The target is an N-acetyltransferase from Ignavibacteria.

Target sequence: MNDEVKHSKEKQLFFIDIGNQRAELKYFMETENVMNVMNTYVPDSLRGKGIAGKLVEECLHYAKENSCRIIPSCSYVYSYIKKHPEFEAMLLNE

Starting nanobody, numbered sequentially along the chain: QVQLQESGGGLVQAGGSLRLSCAASGSIDSDHGAGWYRQAPGKQREFVAISIEDYKVYAGSVKGRFTISRDNAKNTVYLQMNSLEPEDTAVYYCNVLEDQDSYWGQGTQVTVSA

Predicted complex (target, then binder):
């Protein structure tokens, strides 16, 4: 079973396919350096397995490598960043 | 599940103020995100502001002029817009982000004349 996070820049999407199901994180680049993380979706049957966290972590590492700031337009992403202070500096300034 | 209705738009002279309201048909928890976006004719949708818990952030073009706020008892999100400029002319949409879903209003027109 491949549980590696994949990234489509064209669709602005991070995703993991498990069997016939897909978990995904959608974003929108507001500017070249501001990533708006819009949605984190995990099918009910895949919840509780840390999948949303894997998606967010991969997204945040990509954003960090590209010097992007994050708009956390997803409650899960905001909570994740608050629990992982190494990413907190990436939040777009108030 | 949740229906959103924006109001408070209209025509205003440059330098003026408007307060937009976004009333939700259901409960809006404080730990859910709520935000405002806008779309001018012929342009893509543009982020304006978001509020989630104690965190608020604004697009650079509106920072210092616009303020997002929430009244959870009334299930309402507000956008106070001060020092309006013609470039702020757009249809303004609110949205509410629940766990895995987001809900959008139908928009309210704001027109700022010189």
């Amino acid at each position: 079973m491949n549980d590696e996070v994949k990234h489509s820049k064209e669709k602005q999407l991070f995703f993991i396919d498990i069997g016939n199901q897909r978990a995904e994180l959608k974003y929108f680049m507001e500017t070249e350096n501001v990533m708006n993380v819009m949605n984190t979706y995990v099918p009910d049957s895949l919840r509780g397995k840390g999948i949303a966290g894997k998606l967010v972590e991969e997204c945040l590492h990509y954003a960090k490598e590209n010097s992007c700031r994050i708009i956390p337009s997803c409650s899960y992403v905001y909570s994740y960043i608050k629990k992982h202070p190494e990413f907190e500096a990436m939040l777009l300034n108030e | 599940q949740v229906q959103l209705q924006e109001s408070g738009g209209g025509l205003v002279q440059a330098g003026g103020s408007l307060r937009l309201s976004c009333a939700a048909s259901g409960s809006i928890d404080s730990d859910h995100g709520a935000g405002w976006y806008r779309q001018a004719p012929g342009k893509q949708r543009e982020f304006v502001a978001i509020s989630i818990e104690d965190y608020k952030v604004y697009a650079g073009s509106v920072k210092g002029r616009f303020t997002i706020s929430r009244d959870n008892a009334k299930n309402t999100v507000y956008l106070q817009m001060n020092s309006l400029e013609p470039e702020d002319t757009a249809v303004y949409y609110c949205n509410v982000l629940e766990d895995q879903d987001s809900y959008w209003g139908q928009g309210t027109q704001v027109t700022v004349s010189a």

All structures and binding changes described here are computed predictions, not measurements.

## Mutant 1: L97E

L97, in the binder's CDR3, rests against target S73. Once L97E is introduced, binding is expected to increase relative to the starting design, our first reference.

The glutamate lies against target C74 and S75 and hydrogen-bonds to both the backbone and the side chain of S75. This spot probably favors an acceptor for its hydrogen-bond donors, which a leucine side chain cannot supply. The mutant becomes the reference.

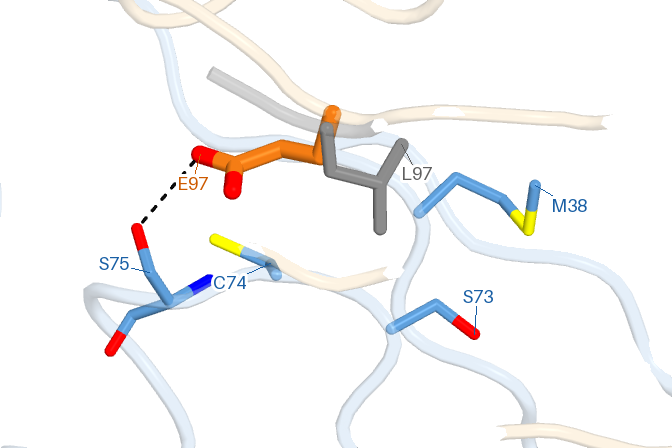
L97E beside target M38, S73, C74 and S75, with the old side chain gray, the new one orange and target residues blue. Only one of the repeated predictions is pictured each time, with dashes for its possible hydrogen bonds; the discussion ignores those that don't recur across predictions.

## Mutant 2: S102N

S102, also in CDR3, only grazes target M38 and N39. If S102N is made, binding is likely to be better.

Asparagine packs against target M38 and hydrogen-bonds to its backbone, plausibly because the longer side chain spans a gap that serine leaves open. Elsewhere, binder I50 gains contact with target S73, and binder D54 loses a hydrogen bond to target Y78. S102N is carried forward.

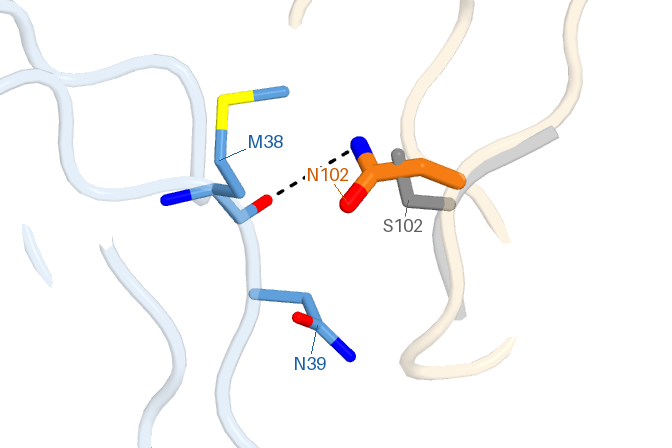
S102N beside target M38 and N39.

## Mutant 3: Y55K

Y55, in CDR2, lies against target P72, Y78 and L91 and hydrogen-bonds to the backbone of L92. Carrying Y55K, the binder is predicted to bind far worse than the reference.

The complex cannot be modelled reliably, so there are no new contacts to read. A reasonable inference is that a charged lysine suits this largely hydrophobic patch poorly. The reference stays unchanged.

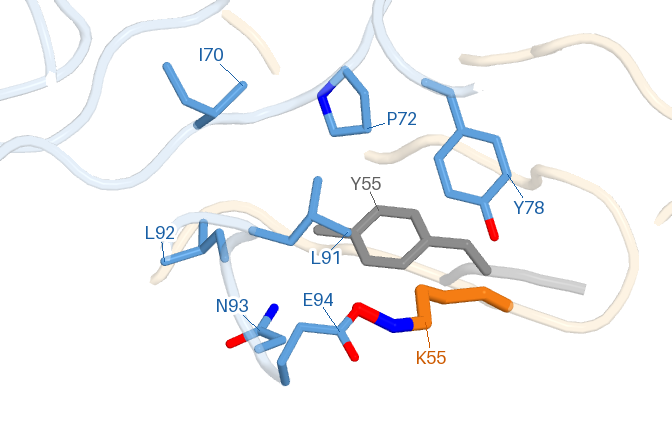
Y55K with target P72, Y78, L91, L92 and their neighbors.

## Mutant 4: E97L+D101N

In CDR3, E97 holds the hydrogen bonds to target S75, while D101 only brushes target N39. With E97L+D101N, the binder is expected to bind much less tightly.

Leucine returns to target S73 without those bonds, N101 remains marginal, and binder N102 stops packing against target M38. Undoing the first substitution is the likeliest cause, although the effect of D101N cannot be separated. Neither is kept.

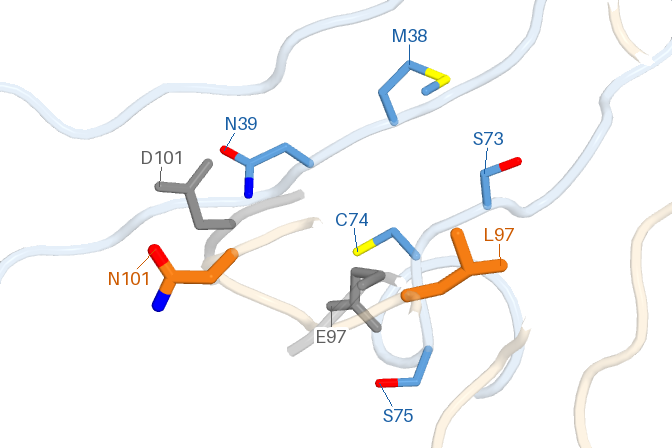
E97L+D101N with target M38, N39, S73, C74 and S75.

## Mutant 5: D54A+N95Y

D54 in CDR2 has no consistent partner on the target, and N95 in CDR3 scarcely reaches target M38. For D54A+N95Y, predicted binding is far weaker than that of the reference.

A54 also finds no partner. Y95 packs against target S73 and hydrogen-bonds to it, but binder N102 loses its packing on target M38. The large ring may disturb the neighboring fit, though either substitution could be responsible. Both are dropped.

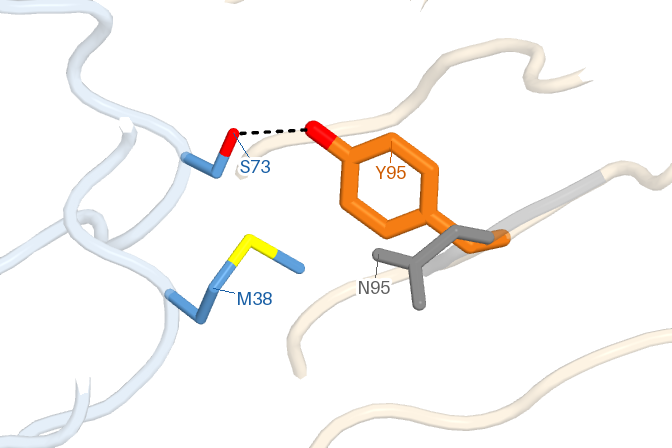
N95Y beside target M38 and S73.

## Mutant 6: G33S+Y55L

G33, in CDR1, makes only glancing contact with target S73, while binder Y55 covers target P72, Y78 and L91 and bonds to the L92 backbone. Once G33S+Y55L is introduced, binding is expected to increase relative to the reference.

Serine now sits against target S73, and leucine keeps the contacts with target P72 and Y78. Binder I50 shifts from target S73 to P72, binder K63 loses its bond to the target E94 backbone, and binder E97 stops packing against target S75 but still bonds to it. Serine may fill a small gap while leucine preserves the useful hydrophobic contact, but neither can be credited alone. Both enter the reference.

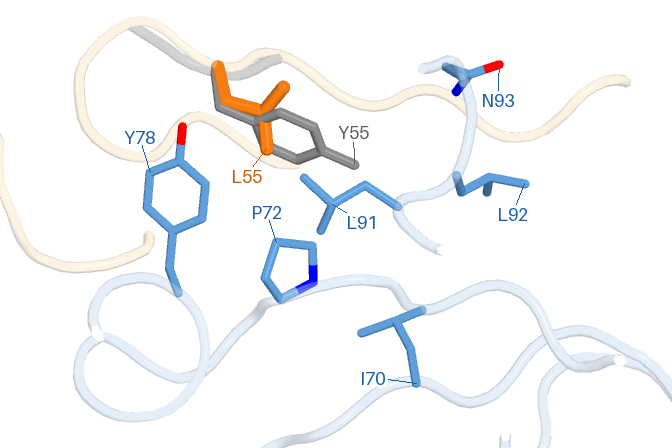
Y55L with target P72, Y78, L91, L92 and their neighbors.

## Mutant 7: N95G

Binder N95 lies at the edge of contact with target M38. If N95G is made, binding is likely to be comparable.

Glycine makes no lasting contact. Binder S33 and N102 gain hydrogen bonds to the target S73 backbone and N39, respectively, and binder E97 packs against target S75 again. The asparagine side chain seems dispensable, or these adjustments offset its loss. The reference keeps N95.

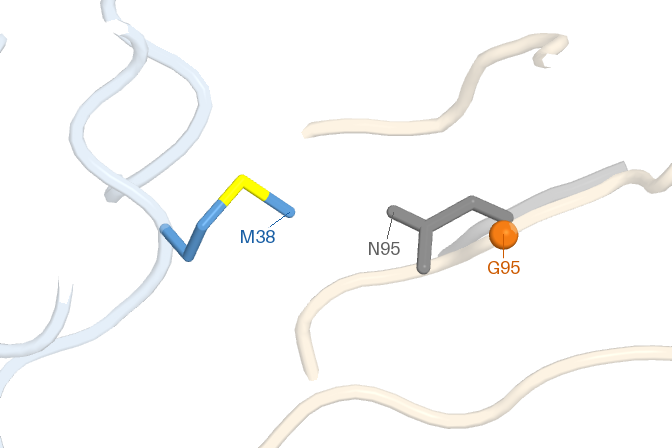
N95G beside target M38.

## Mutant 8: I52K+N102S

I52, in CDR2, rests on target S75 and Y78, and binder N102 engages target M38 through packing and a hydrogen bond. Carrying I52K+N102S, the binder is predicted to bind much worse than the reference.

Lysine retains only target Y78, and serine gives up target M38. Binder E97 also moves toward target M38 and S73, losing its bonds to S75. The new positive charge may disturb that glutamate, but the pair also reverses an earlier gain, so the cause is uncertain. Neither is kept.

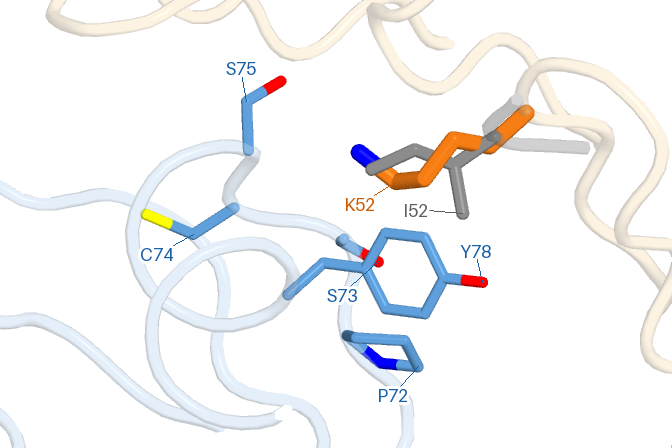
I52K with target P72, S73, C74, S75 and Y78.

## Mutant 9: I52M

Here binder I52, which contacts target S75 and Y78, changes alone. With I52M, the binder is expected to bind about as tightly as the reference.

Methionine keeps both contacts and extends to target P72 and C74. Either nonpolar side chain appears adequate, and touching more residues brings no evident benefit. I52 stays.

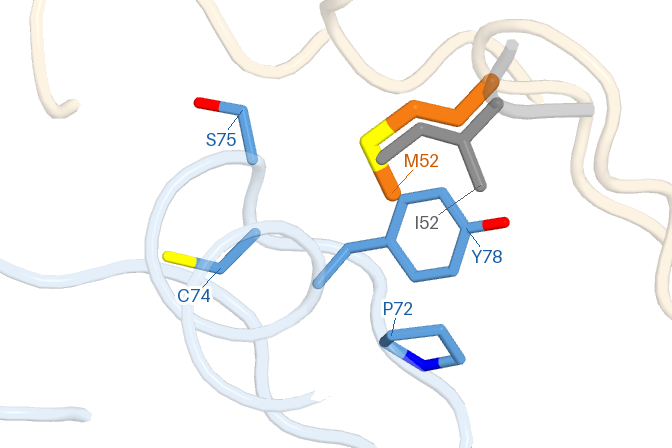
I52M with target P72, C74, S75 and Y78.

## Mutant 10: D31F

D31, in CDR1, only skims target S75. For D31F, computed binding is weaker than that of the reference.

The phenylalanine finds no stable partner. Binder S33 trades packing on target S73 for a bond to its backbone, binder I50 slips from target P72 to S73, and binder E97 loses target C74. The cost may be indirect, arising from these shifts with no packing by the ring to compensate. D31 stays.

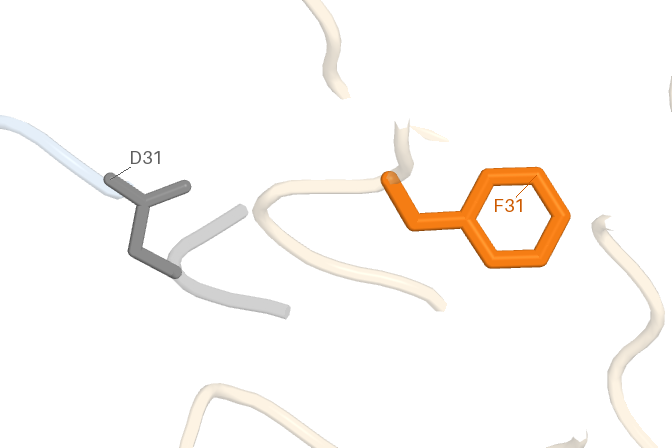
D31F, with the old binder laid onto the new pose and no target residue close enough to draw.

## Mutant 11: S33W

Binder S33 sits against target S73. Once S33W is introduced, binding is expected to decrease sharply relative to the reference.

Tryptophan contacts target S73 and C74 and hydrogen-bonds to the S73 backbone. Binder E97 gains packing on target S75, while binder N102 loses it on target M38. These contacts do not readily explain so large a drop, though the ring may be too bulky for a site that accepts glycine and serine. S33 stays.

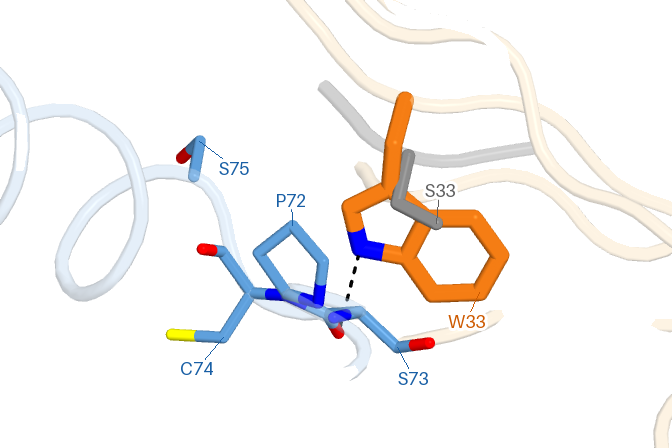
S33W with target P72, S73, C74 and S75.

## Mutant 12: N95H+D101Y

In CDR3, N95 and D101 lightly touch target M38 and N39, respectively. If N95H+D101Y is made, binding is likely to be poorer.

Histidine packs against target M38, and tyrosine merely grazes target Y41. Binder N102 loses both its packing and its hydrogen bond at target M38, although binder S33 and K63 gain bonds to the target backbone. As in mutant 5, a ring at position 95 may unsettle N102, but neither mutant isolates that effect. The pair is dropped.

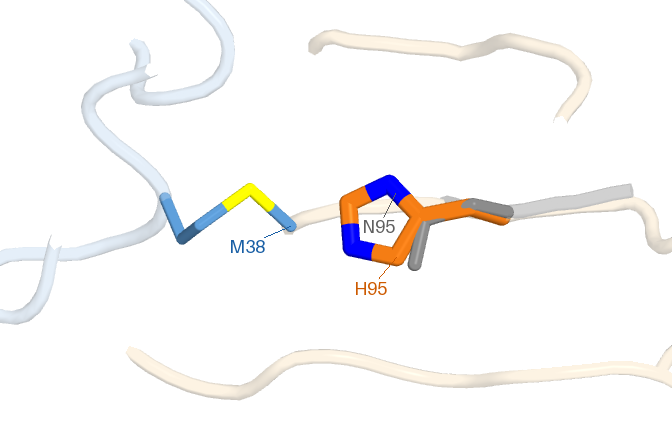
N95H beside target M38.

## Mutant 13: S33D+Y58L

Binder S33 contacts target S73, while Y58 in CDR2 hardly reaches target L92. Carrying S33D+Y58L, the binder is predicted to bind far worse than the reference.

No dependable placement emerges, so contacts cannot explain the result. Aspartate might be repelled by binder E97, which engages the same target segment, or Y58 might help support CDR2. The reference is unchanged.

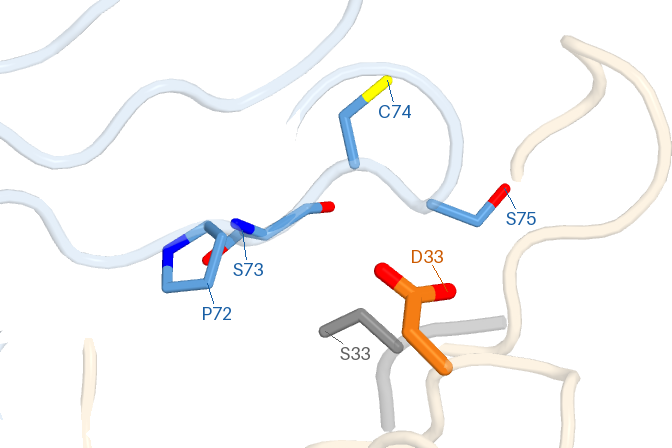
S33D with target P72, S73, C74 and S75.

## Mutant 14: N102E

Binder N102 rests on target M38 and hydrogen-bonds to its backbone. With N102E, the binder is expected to bind less tightly.

Glutamate instead forms a salt bridge with target K26 and lies against N39, and binder S33, Y37 and E97 gain hydrogen bonds. These apparently fail to replace the hold on target M38. Asparagine's amide can donate a hydrogen bond to a backbone carbonyl, which a carboxylate cannot. N102 stays.

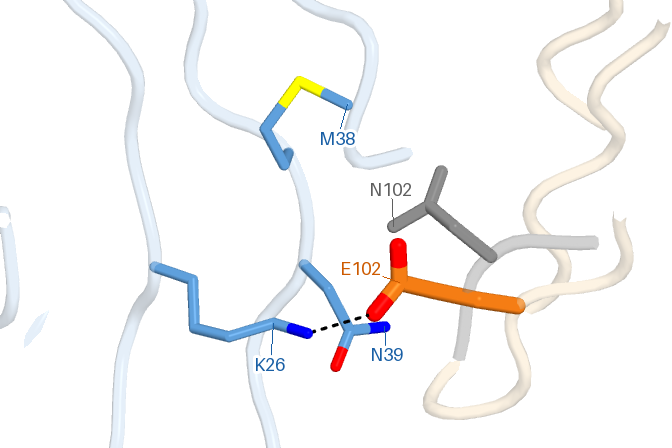
N102E with target K26, M38 and N39.

## Mutant 15: I52H

Binder I52 presents a nonpolar surface to target S75 and Y78. For I52H, modelled binding is weaker than that of the reference.

Histidine keeps both contacts and adds a hydrogen bond to the target P72 backbone. Among other shifts, binder N102 loses its packing on target M38. Alongside the methionine and lysine mutants, this suggests that position 52 prefers a nonpolar side chain. I52 stays.

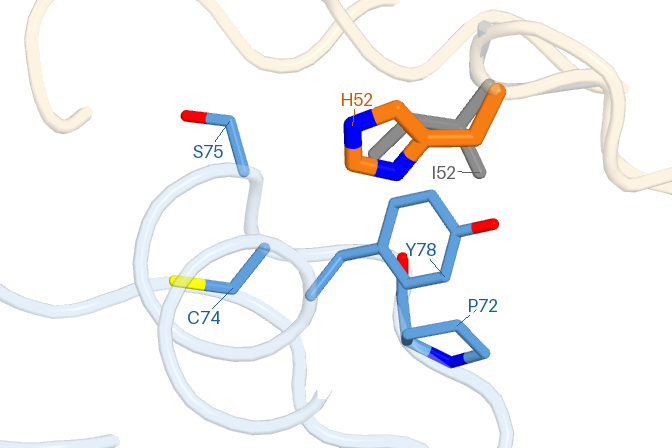
I52H with target P72, C74, S75 and Y78.

## Mutant 16: I50V

I50, in CDR2, lies against target I71 and P72. Once I50V is introduced, binding is expected to stay roughly level with the reference.

The shorter valine contacts target S73 instead, and binder S33 gains a hydrogen bond to that residue's backbone. The site seems to accept either branched hydrophobic residue. The reference keeps I50.

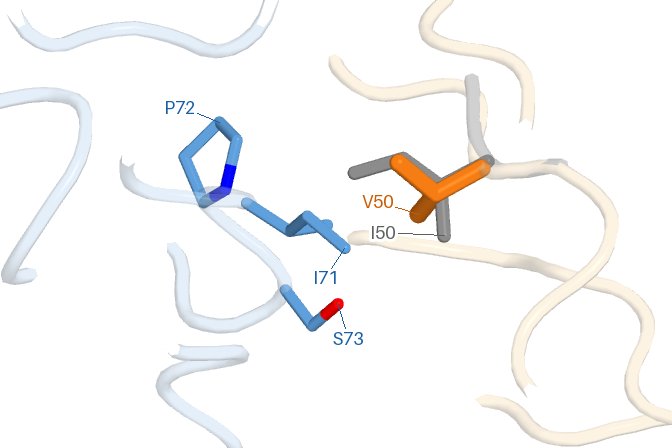
I50V with target I71, P72 and S73.

## Mutant 17: E53F+E97L

E53, in CDR2, rests on target Y78 and forms a salt bridge with target K82, while binder E97 touches target C74 and bonds to S75. If E53F+E97L is made, binding is likely to be poorer.

Phenylalanine keeps target Y78 but forfeits the salt bridge, and leucine settles on target M38 and S73 without the S75 bonds. Binder Q100 loses its bond to target V42, and binder N102 releases target M38. The lost polar contacts probably account for the decline, though each substitution's share is unknown. Neither is kept.

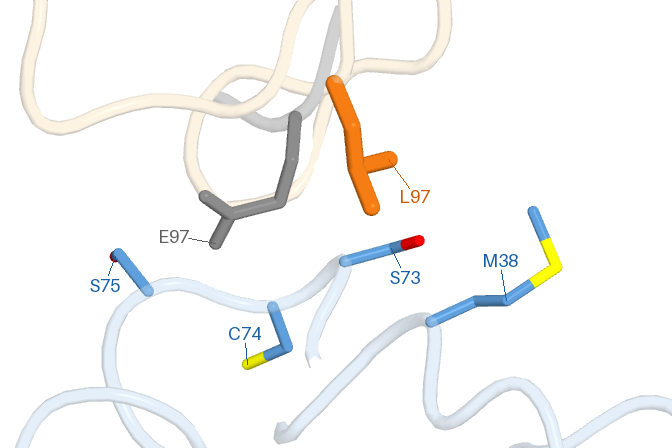
E97L with target M38, S73, C74 and S75.

## The resulting design

The best design overall is mutant 6, which carries G33S+Y55L+L97E+S102N and is predicted to bind far better than the starting nanobody, with a confidently modelled interface.

Final sequence: QVQLQESGGGLVQAGGSLRLSCAASGSIDSDHSAGWYRQAPGKQREFVAISIEDLKVYAGSVKGRFTISRDNAKNTVYLQMNSLEPEDTAVYYCNVEEDQDNYWGQGTQVTVSA

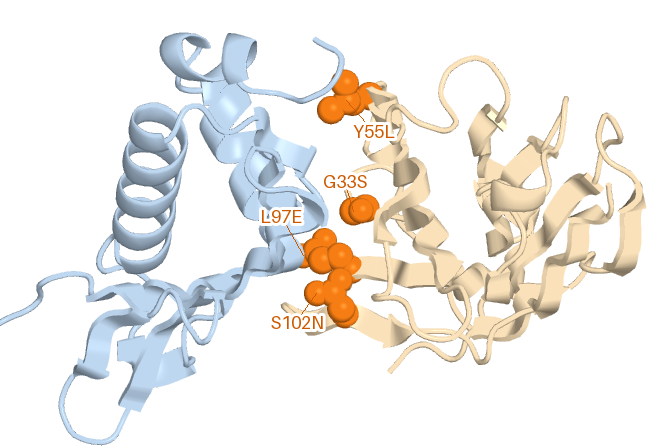
The whole final complex, with the target pale blue, the binder pale orange and the side chains that differ from the start as orange spheres.

The predictions favor a CDR3 with well-placed polar groups: glutamate at 97 to hydrogen-bond with target S75, and asparagine at 102 to engage target M38 and its backbone. In CDR2, they favor hydrophobic side chains over target I71, P72 and Y78, with isoleucine or valine at 50 and isoleucine or methionine at 52. Leucine at binder position 55 is favored together with a small serine at 33.

Binder E53 pairs with target K82, and binder H32, Y37, Q44, F47, V57, Q100 and W104 complete the modelled interface, although no mutant tests these positions individually.

The predictions disfavor lysine at 55, histidine at 52, tryptophan at 33, phenylalanine at 31 and glutamate at 102. Paired substitutions also cast doubt on lysine at 52, aspartate at 33 and rings at 95. Overall, they favor preserving the binder's hold on target S75 and M38 over adding contacts that loosen it.